# Tuning a minibinder against an antibiotic biosynthesis monooxygenase

The binder covers a patch where helices meet β-strands on an antibiotic biosynthesis monooxygenase from Rugosimonospora africana. Aromatic and aliphatic side chains line this surface, with charged groups and exposed backbone around them. Every structure and binding outcome here is computed, not measured.

Target sequence: MASRTVAAMTSEASGGPIIGITHFTIDPADSAEVKARHAAMVSALRATSPGPREACLGRIDEKTWAVIWRWDSIDHMRMTQETARNNPHVEAAFALTSGITGEALNVMDELPRVSEHE

Starting binder, 69 residues: MLSPEEAYARLTEEQKIELRGLQILFAFGPPSEEAIKELKEFLKGLDEETARALRRFFKENFGIDFEED

A model of the two together, with the target as the first chain:
Amino acid sequence: MASRTVAAMTSEASGGPIIGITHFTIDPADSAEVKARHAAMVSALRATSPGPREACLGRIDEKTWAVIWRWDSIDHMRMTQETARNNPHVEAAFALTSGITGEALNVMDELPRVSEHE
Amino acid sequence: MLSPEEAYARLTEEQKIELRGLQILFAFGPPSEEAIKELKEFLKGLDEETARALRRFFKENFGIDFEED
């Protein structure tokens, strides 16, 4: 009884997925390098920590870019944050950016994806 | 008051590295209380003009409250 109750409470308390959004400014001449360093950063984060479930790099215009991160939980995000701080690939990726801002969303609902056809 | 760009330019290379490391703690999602405390300590170690500009930057872009107790 006690161990089952603890497991159920732990599962319910672990929280849901988090979407992170990081906005930043780049020099457009660095676009190819920014993409390459972002890819290296994501790979390194996944090798040394739980890492992001998903990472999508996009831009609003030639100077204004963003990454949309999906984390399985706030704990996974926190663990990744702590390892990212000392990761040279993360440092290298952020070195080409300025005006970094961030926000996060707790996922309140997630609707089914459109099925792919065979 | 200095712009964020002017304040950043005043930092030593070591300070720029440390600030970038702190920004990483804020870039993936909401910062922990420990991350906020560390940022506040870093900024207190700067000259007041530079610190004031960076406090405004973090307040405007991350909602960090710097009101002292």

In the starting model, the binder's second helix lays Ile24, Leu25, Ala27 and Phe28 against the target, with Phe28 reaching target Trp69 and Trp71. Binder Pro30 follows in a loop, Glu38 in the third helix pairs with target Arg85, and Asn61 and Phe62 in the fourth lie against target Thr101.

Each round modifies the current lead, meaning the best design so far. Replaced residues always belong to the binder, and the residues they touch belong to the target.

## Round 1: S32D/G63H

Both are loop positions: Ser32 grazes target Arg78, and Gly63 has no steady partner. If S32D/G63H is made, binding is predicted to be comparable, so the starting design remains the current lead.

Asp32 still only grazes Arg78, despite the complementary charge, and His63 finds no partner. Binder Phe28 adds packing against target Thr80, and the Gly29 backbone hydrogen-bonds to target Gln81, without evident benefit.

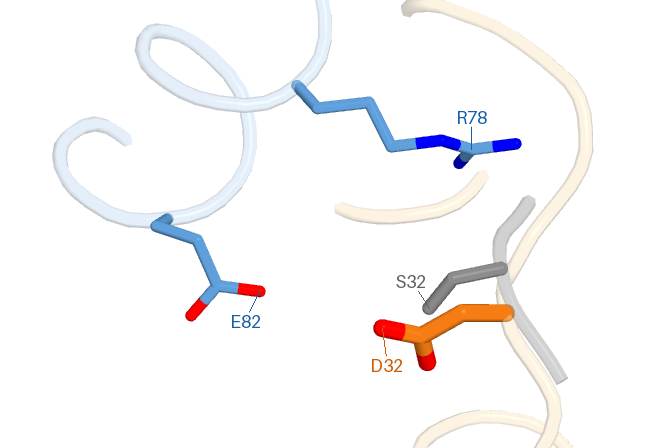
S32D near target Arg78 and Glu82, with the old side chain gray, the new one orange and target residues blue. Here and below, any dashes link polar atoms that lie close in one sampled model; some don't hold up in repeat predictions, and the text doesn't count them.

## Round 2: F28P/G29Y/F57Y

Phe28 packs against target Leu45, Trp69, Trp71, Gln81 and Ala84. Gly29 skims Met77, Gln81, Glu103 and Ala104, while Phe57, in the fourth helix, brushes Ile100. If you make F28P/G29Y/F57Y, predicted binding goes down, and the replacements are dropped.

The model cannot place this binder reliably. Proline removes both the aromatic ring and a backbone amide hydrogen, and tyrosine may crowd the space around glycine. Either could account for the loss.

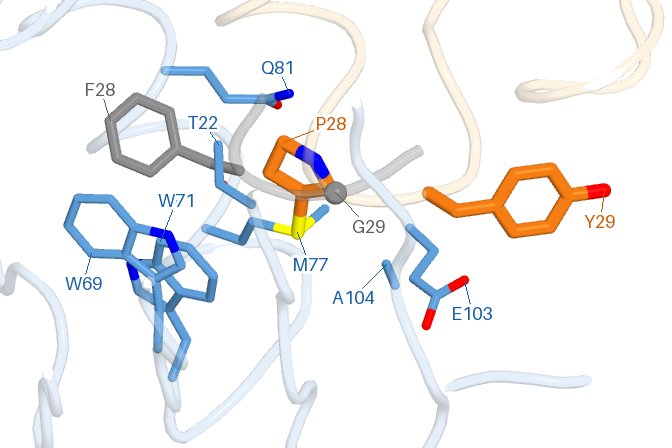
F28P/G29Y among target Trp69, Trp71, Met77 and Gln81.

## Round 3: I17K/G21A/G63H

In the second helix, Ile17 lightly touches target Glu91 and Gly21 lightly touches Arg85; Gly63 is unengaged. If I17K/G21A/G63H goes ahead, the current lead is expected to be matched as a binder, and it keeps its place.

Lys17 and Ala21 make no steady contact, but His63 now rests against target Glu103. Binder Pro30 gains a backbone hydrogen bond to Gln81, while Phe28 loses its packing on Gln81 and Phe62 its packing on Ile100. These changes may simply cancel.

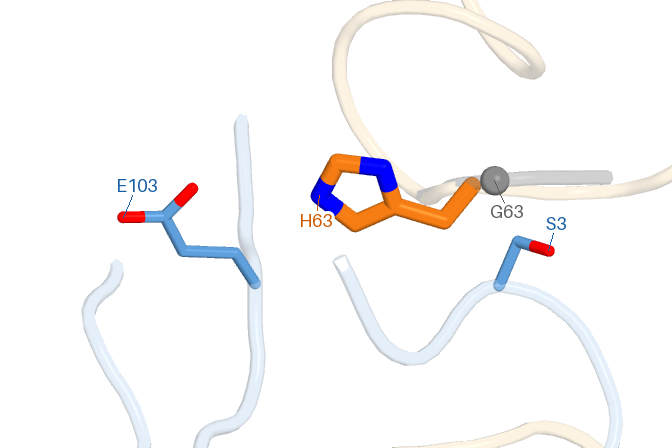
G63H near target Glu103 and Ser3, with the old binder laid onto the new pose.

## Round 4: R20F/F57A/G63H

Arg20, in the second helix, grazes target Glu91, Phe94 and Ala95. Phe57 brushes Ile100, and Gly63 has no partner. With R20F/F57A/G63H, the binder is predicted to grip the target better, and this becomes the current lead.

Phe20 packs against Glu91 and Phe94, His63 hydrogen-bonds to Glu103, and Ala57 makes no steady contact. Binder Ile24 also gains target Glu91, and Phe28 gains Thr80 and Val90. A ring at position 20 plausibly extends the hydrophobic face of the helix. G63H has appeared in earlier rounds without a gain, which points toward Phe20 or Ala57, though neither is isolated.

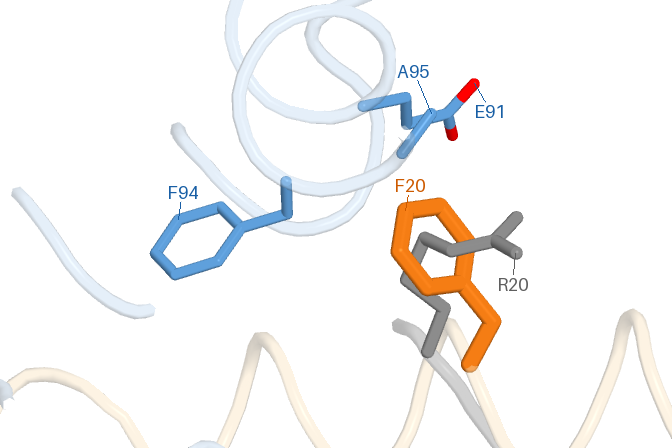
R20F beside target Glu91, Phe94 and Ala95.

## Round 5: A27N/F28I/E38D

Ala27 packs against target Phe94 and hydrogen-bonds through its backbone to Thr22. Phe28 sits among Trp69, Trp71, Thr80, Ala84, Val90 and Phe94, and Glu38 forms the salt bridge to Arg85. With A27N/F28I/E38D in place, predicted engagement is far worse than for the current lead, which stays.

No dependable complex emerges. Asparagine brings polarity to a hydrophobic contact, isoleucine lacks the ring's reach, and aspartate shortens the arm offered to Arg85. Any of these could be responsible.

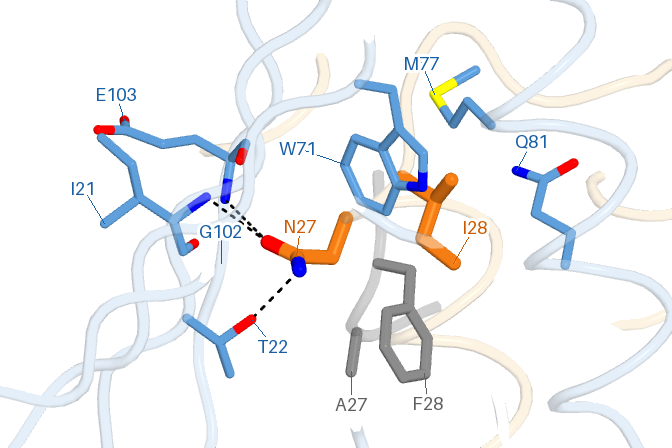
F28I/A27N near target Thr22, Trp71, Met77 and Gln81.

## Round 6: E18Q/A35Q

Neither Glu18 in the second helix nor Ala35 in the third touches the target steadily. As a variant of the current lead, E18Q/A35Q is a stronger binder in the prediction, and both replacements are kept.

Gln18 stays unengaged, while Gln35 reaches loosely toward target Arg78, Gln81, Glu82 and Arg85. Binder Ile24 loses its packing on Ala84. A long, neutral amide may suit this rim of mixed charge, but such light contacts do not settle which replacement helps.

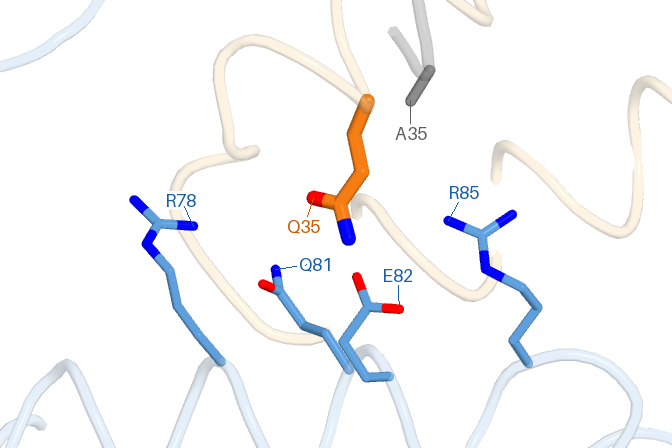
A35Q facing target Arg78, Gln81, Glu82 and Arg85.

## Round 7: P31L/D65Y

Pro31, in the loop after the second helix, skims target Arg78; Asp65, in the tail, has no steady contact. If P31L/D65Y is made, predicted binding is much poorer, and the pair is discarded.

The binder's placement becomes uncertain. The old contacts say little about why, although Pro31 may stiffen the loop that presents its neighbor Pro30 to the target.

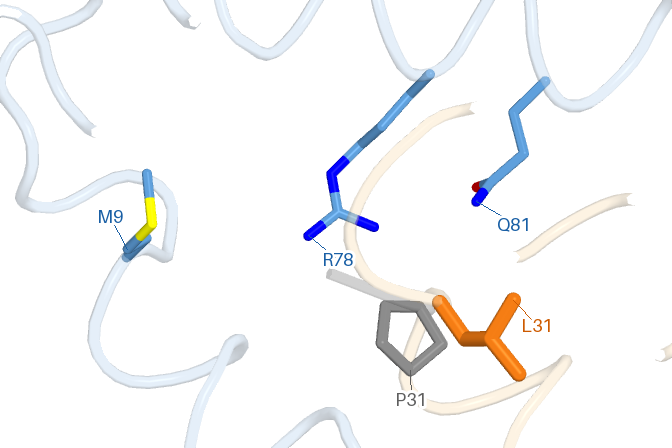
P31L near target Met9, Arg78 and Gln81.

## Round 8: F20M/I24M/S32N

Phe20 and Ile24, a helical turn apart, both pack against target Glu91 and Phe94. Ser32 now rests on Arg78. If you make F20M/I24M/S32N, predicted binding falls sharply, so the current lead stands.

There is no trustworthy pose to inspect. Methionine is hydrophobic but flexible, and may reproduce neither the flat ring nor the branched side chain against Phe94. A contribution from Asn32 cannot be excluded.

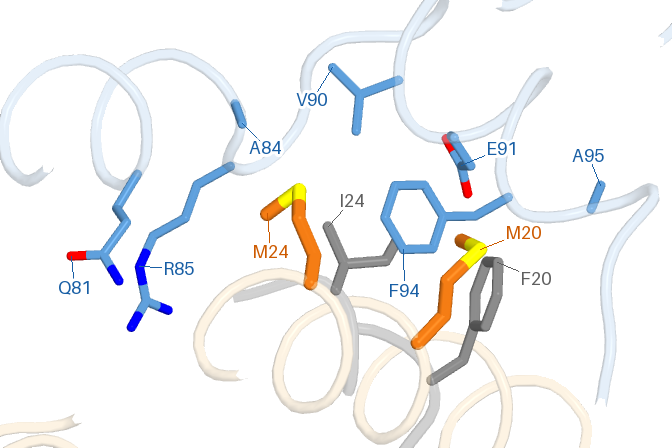
I24M/F20M beside target Val90, Glu91 and Phe94.

## Round 9: I24F/F28S

Ile24 lies against target Glu91 and Phe94, and Phe28 fills the pocket lined by Leu45, Trp69, Trp71 and their neighbors. If I24F/F28S goes ahead, the current lead is predicted to be by far the better binder, and it is retained.

Again the model settles on no convincing complex. Serine would leave the pocket largely empty, and a ring one turn earlier evidently does not compensate; it may add crowding of its own.

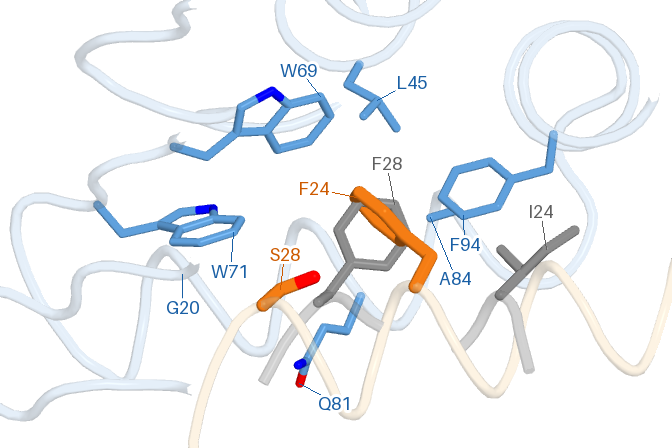
F28S/I24F among target Leu45, Trp69, Trp71 and Phe94.

## Round 10: E38Y/H63L

Glu38 pairs with target Arg85, and His63 packs against Glu103. With E38Y/H63L, the modelled grip on the target is far worse, and neither replacement is kept.

The docking is unreliable. Tyrosine gives up the charge that complements Arg85, while leucine offers Glu103 no polar partner. Since designs with Gly63 do dock, I suspect the lost salt bridge more.

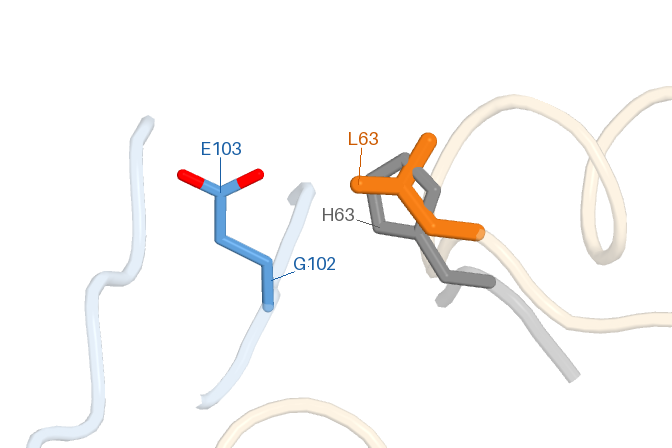
H63L beside target Gly102 and Glu103.

## Round 11: A27H/S32E

Ala27 lies against target Phe94 with its backbone bonded to Thr22, and Ser32 rests on Arg78. With A27H/S32E in place, the target is expected to be engaged far less well, so the current lead is unchanged.

No credible pose results. Where the binder backbone approaches a target strand this closely, there may be no room for histidine, as with asparagine earlier. Glu32 remains a possible contributor.

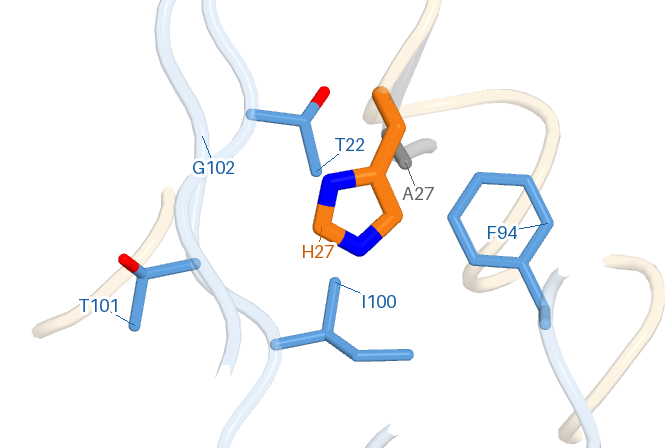
A27H near target Thr22, Phe94 and Ile100.

## Round 12: L25F/P30E

Leu25 packs against target Gln81 and Arg85, with a backbone hydrogen bond to Gln81. Pro30 packs against Met77 and Ala104, its backbone bonded to Arg78. As a variant of the current lead, L25F/P30E is a much weaker predicted binder and is set aside.

The complex is poorly defined. Glutamate puts a flexible, charged group where a rigid ring meets nonpolar surface, and phenylalanine may be too bulky for leucine's place.

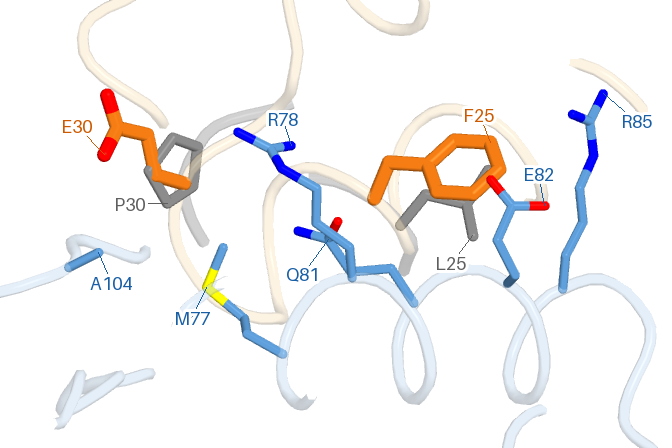
P30E/L25F near target Met77, Arg78, Gln81, Arg85 and Ala104.

## Round 13: L2I/S32D

Leu2, near the amino terminus, makes no steady contact, and Ser32 rests on target Arg78. If L2I/S32D is made, binding is predicted to be better, and this variant becomes the current lead.

Neither new residue touches the target steadily, and binder His63 loses its packing on Glu103, so the contacts do not explain the gain. Aspartate might stabilize the start of the third helix, but S32D came with no gain in round 1, and Ile2 could matter too.

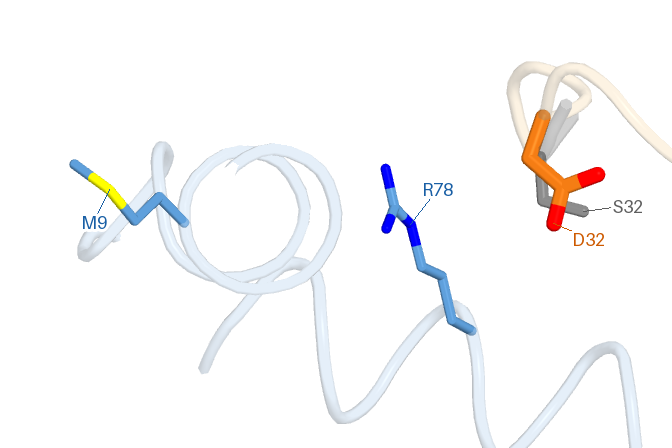
S32D near target Met9 and Arg78.

## Round 14: Q18E/F20R

Gln18 is unengaged and Phe20 packs against target Phe94; both revert here to their starting residues. If you make Q18E/F20R, predicted binding drops steeply, so Gln18 and Phe20 stay.

Glu18 makes no steady contact, and Arg20 hydrogen-bonds to the backbone of Phe94. Binder Ile24 loses target Glu91 and Phe28 loses Thr80, contacts that arrived in round 4. This suggests that the ring helps seat the whole helix, although the restored charge at position 18 may also cost something.

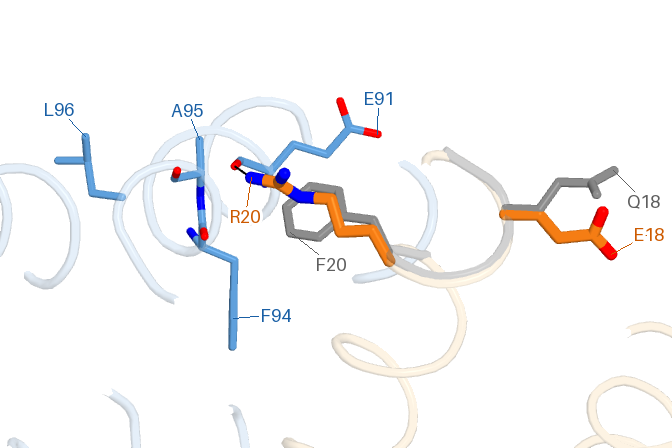
F20R/Q18E near target Glu91, Phe94, Ala95 and Leu96.

## Round 15: F26W/F62L

Phe26, in the second helix, brushes target Gly102, while Phe62 packs along Ile100, Thr101 and Gly102. If F26W/F62L goes ahead, the current lead is expected to remain much the better binder, and the pair is rejected.

The model finds no secure placement. Leucine probably covers the flat stretch around Gly102 less well than a ring, and tryptophan may crowd the same area.

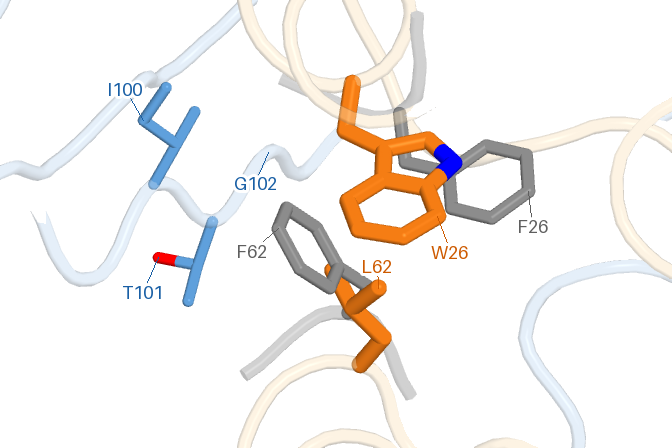
F62L/F26W beside target Ile100, Thr101 and Gly102.

## Round 16: L19K/E68D

Leu19 in the second helix and Glu68 in the tail both lack steady target contacts. With L19K/E68D, the binder is predicted to grip better, giving a new current lead.

Lys19 and Asp68 are equally unengaged, though binder His63 regains its packing on target Glu103. Any benefit is probably indirect, perhaps through the binder's own fold or surface charge.

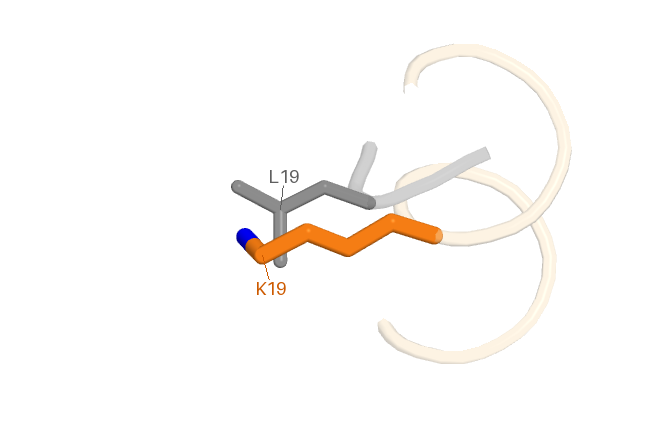
L19K, with no target residue close enough to be drawn.

## Round 17: Q23E/D47E

Gln23, in the second helix, grazes target Ile100; Asp47 sits in a loop without target contact. With Q23E/D47E in place, predicted engagement is far worse, and the current lead holds.

Glu23 still grazes Ile100 and Glu47 touches nothing steadily, so the contacts offer no explanation. A charge beside hydrophobic Ile100 could be costly, or the longer acid could disturb the loop.

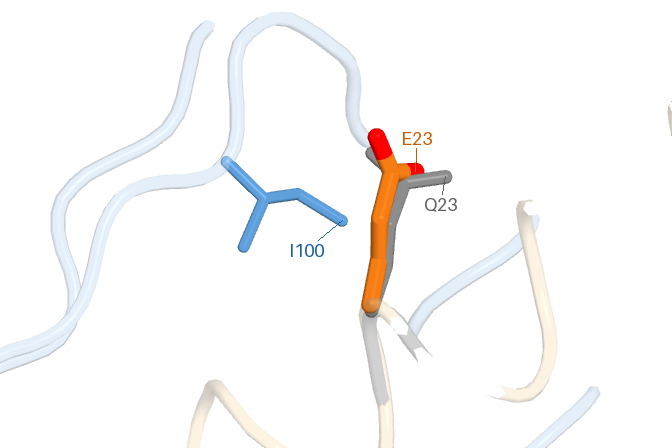
Q23E near target Ile100.

## Round 18: I17K/L22F

Ile17 and Leu22, both in the second helix, have no steady partner in the current lead. As a variant, I17K/L22F is predicted to be a far weaker binder and is not carried forward.

Lys17 remains unengaged, Phe22 skims target Arg85, and binder Ile24 gains packing on Val90. Because I17K was tolerated in round 3, suspicion falls on Phe22, whose bulk may disturb the binder's helix packing.

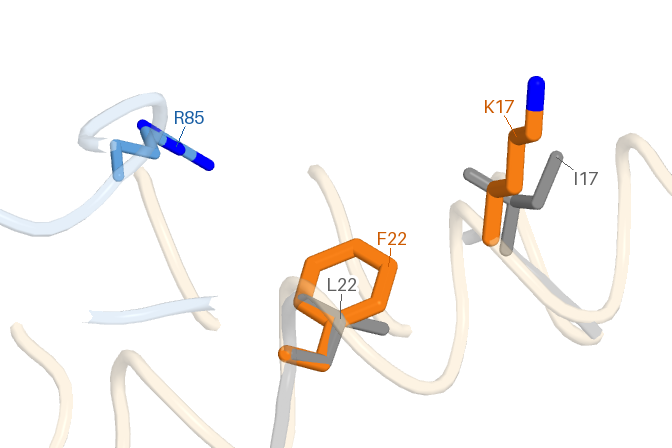
L22F/I17K near target Arg85.

## Round 19: F66I/E67R

Phe66 and Glu67 lie in the tail, with no steady target contacts. If F66I/E67R is made, predicted binding is poorer, and the current lead is kept.

Neither new side chain engages the target. The smaller hydrophobic group or the reversed charge may alter how the tail lies, but the contacts leave this open.

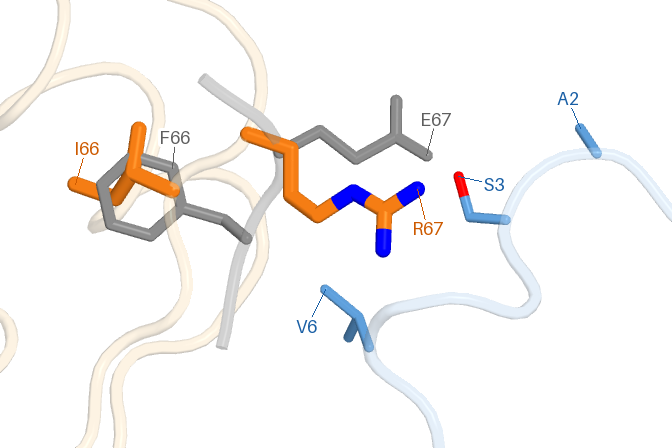
E67R/F66I near target Ala2, Ser3 and Val6.

## The best design

The overall best comes from round 16 and carries L2I/E18Q/L19K/R20F/S32D/A35Q/F57A/G63H/E68D. Its predicted binding is far better than that of the start, and its interface is modelled with confidence.

Final binder: MISPEEAYARLTEEQKIQKFGLQILFAFGPPDEEQIKELKEFLKGLDEETARALRRAFKENFHIDFEDD

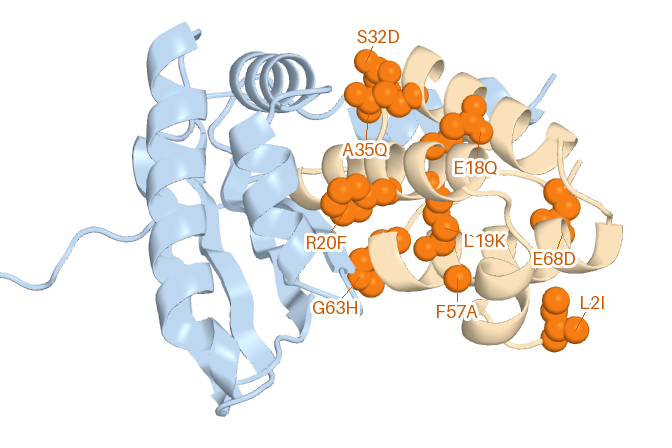
The final complex, with the target pale blue, the binder pale orange and side chains that differ from the start as orange spheres.

## What this target wants

The predictions favor a hydrophobic helix face built around binder Phe28, whose ring fills the pocket formed by target Leu45, Trp69, Trp71, Thr80, Ala84, Val90 and Phe94. Alongside it, they favor an aromatic ring at position 20 and branched Ile24 against target Glu91 and Phe94, Leu25 against Gln81 and Arg85, and a small residue at 27, whose backbone bonds to Thr22.

In the following loop, binder Gly29 and Pro30 offer backbone hydrogen bonds to target Gln81 and Arg78, with the proline covering Met77 and Ala104. The rim appears to suit long polar side chains: binder Gln35 hydrogen-bonds to Gln81 in the final model, and Glu38 pairs with Arg85. Along the target strand, binder Asn61 bonds backbone to backbone with Gly102, Phe62 covers Ile100 through Gly102, and His63 hydrogen-bonds to Glu103.

The predictions disfavor losing the rings at binder positions 20, 28 and 62, adding bulk at 22, 25 or 27, replacing the loop prolines, shortening or removing the acid at 38, and placing a negative charge at 23. Each of these was tried alongside other replacements, so the individual assignments remain inferences. Positions without steady target contact also deserve care, since changing them moves predicted binding in both directions.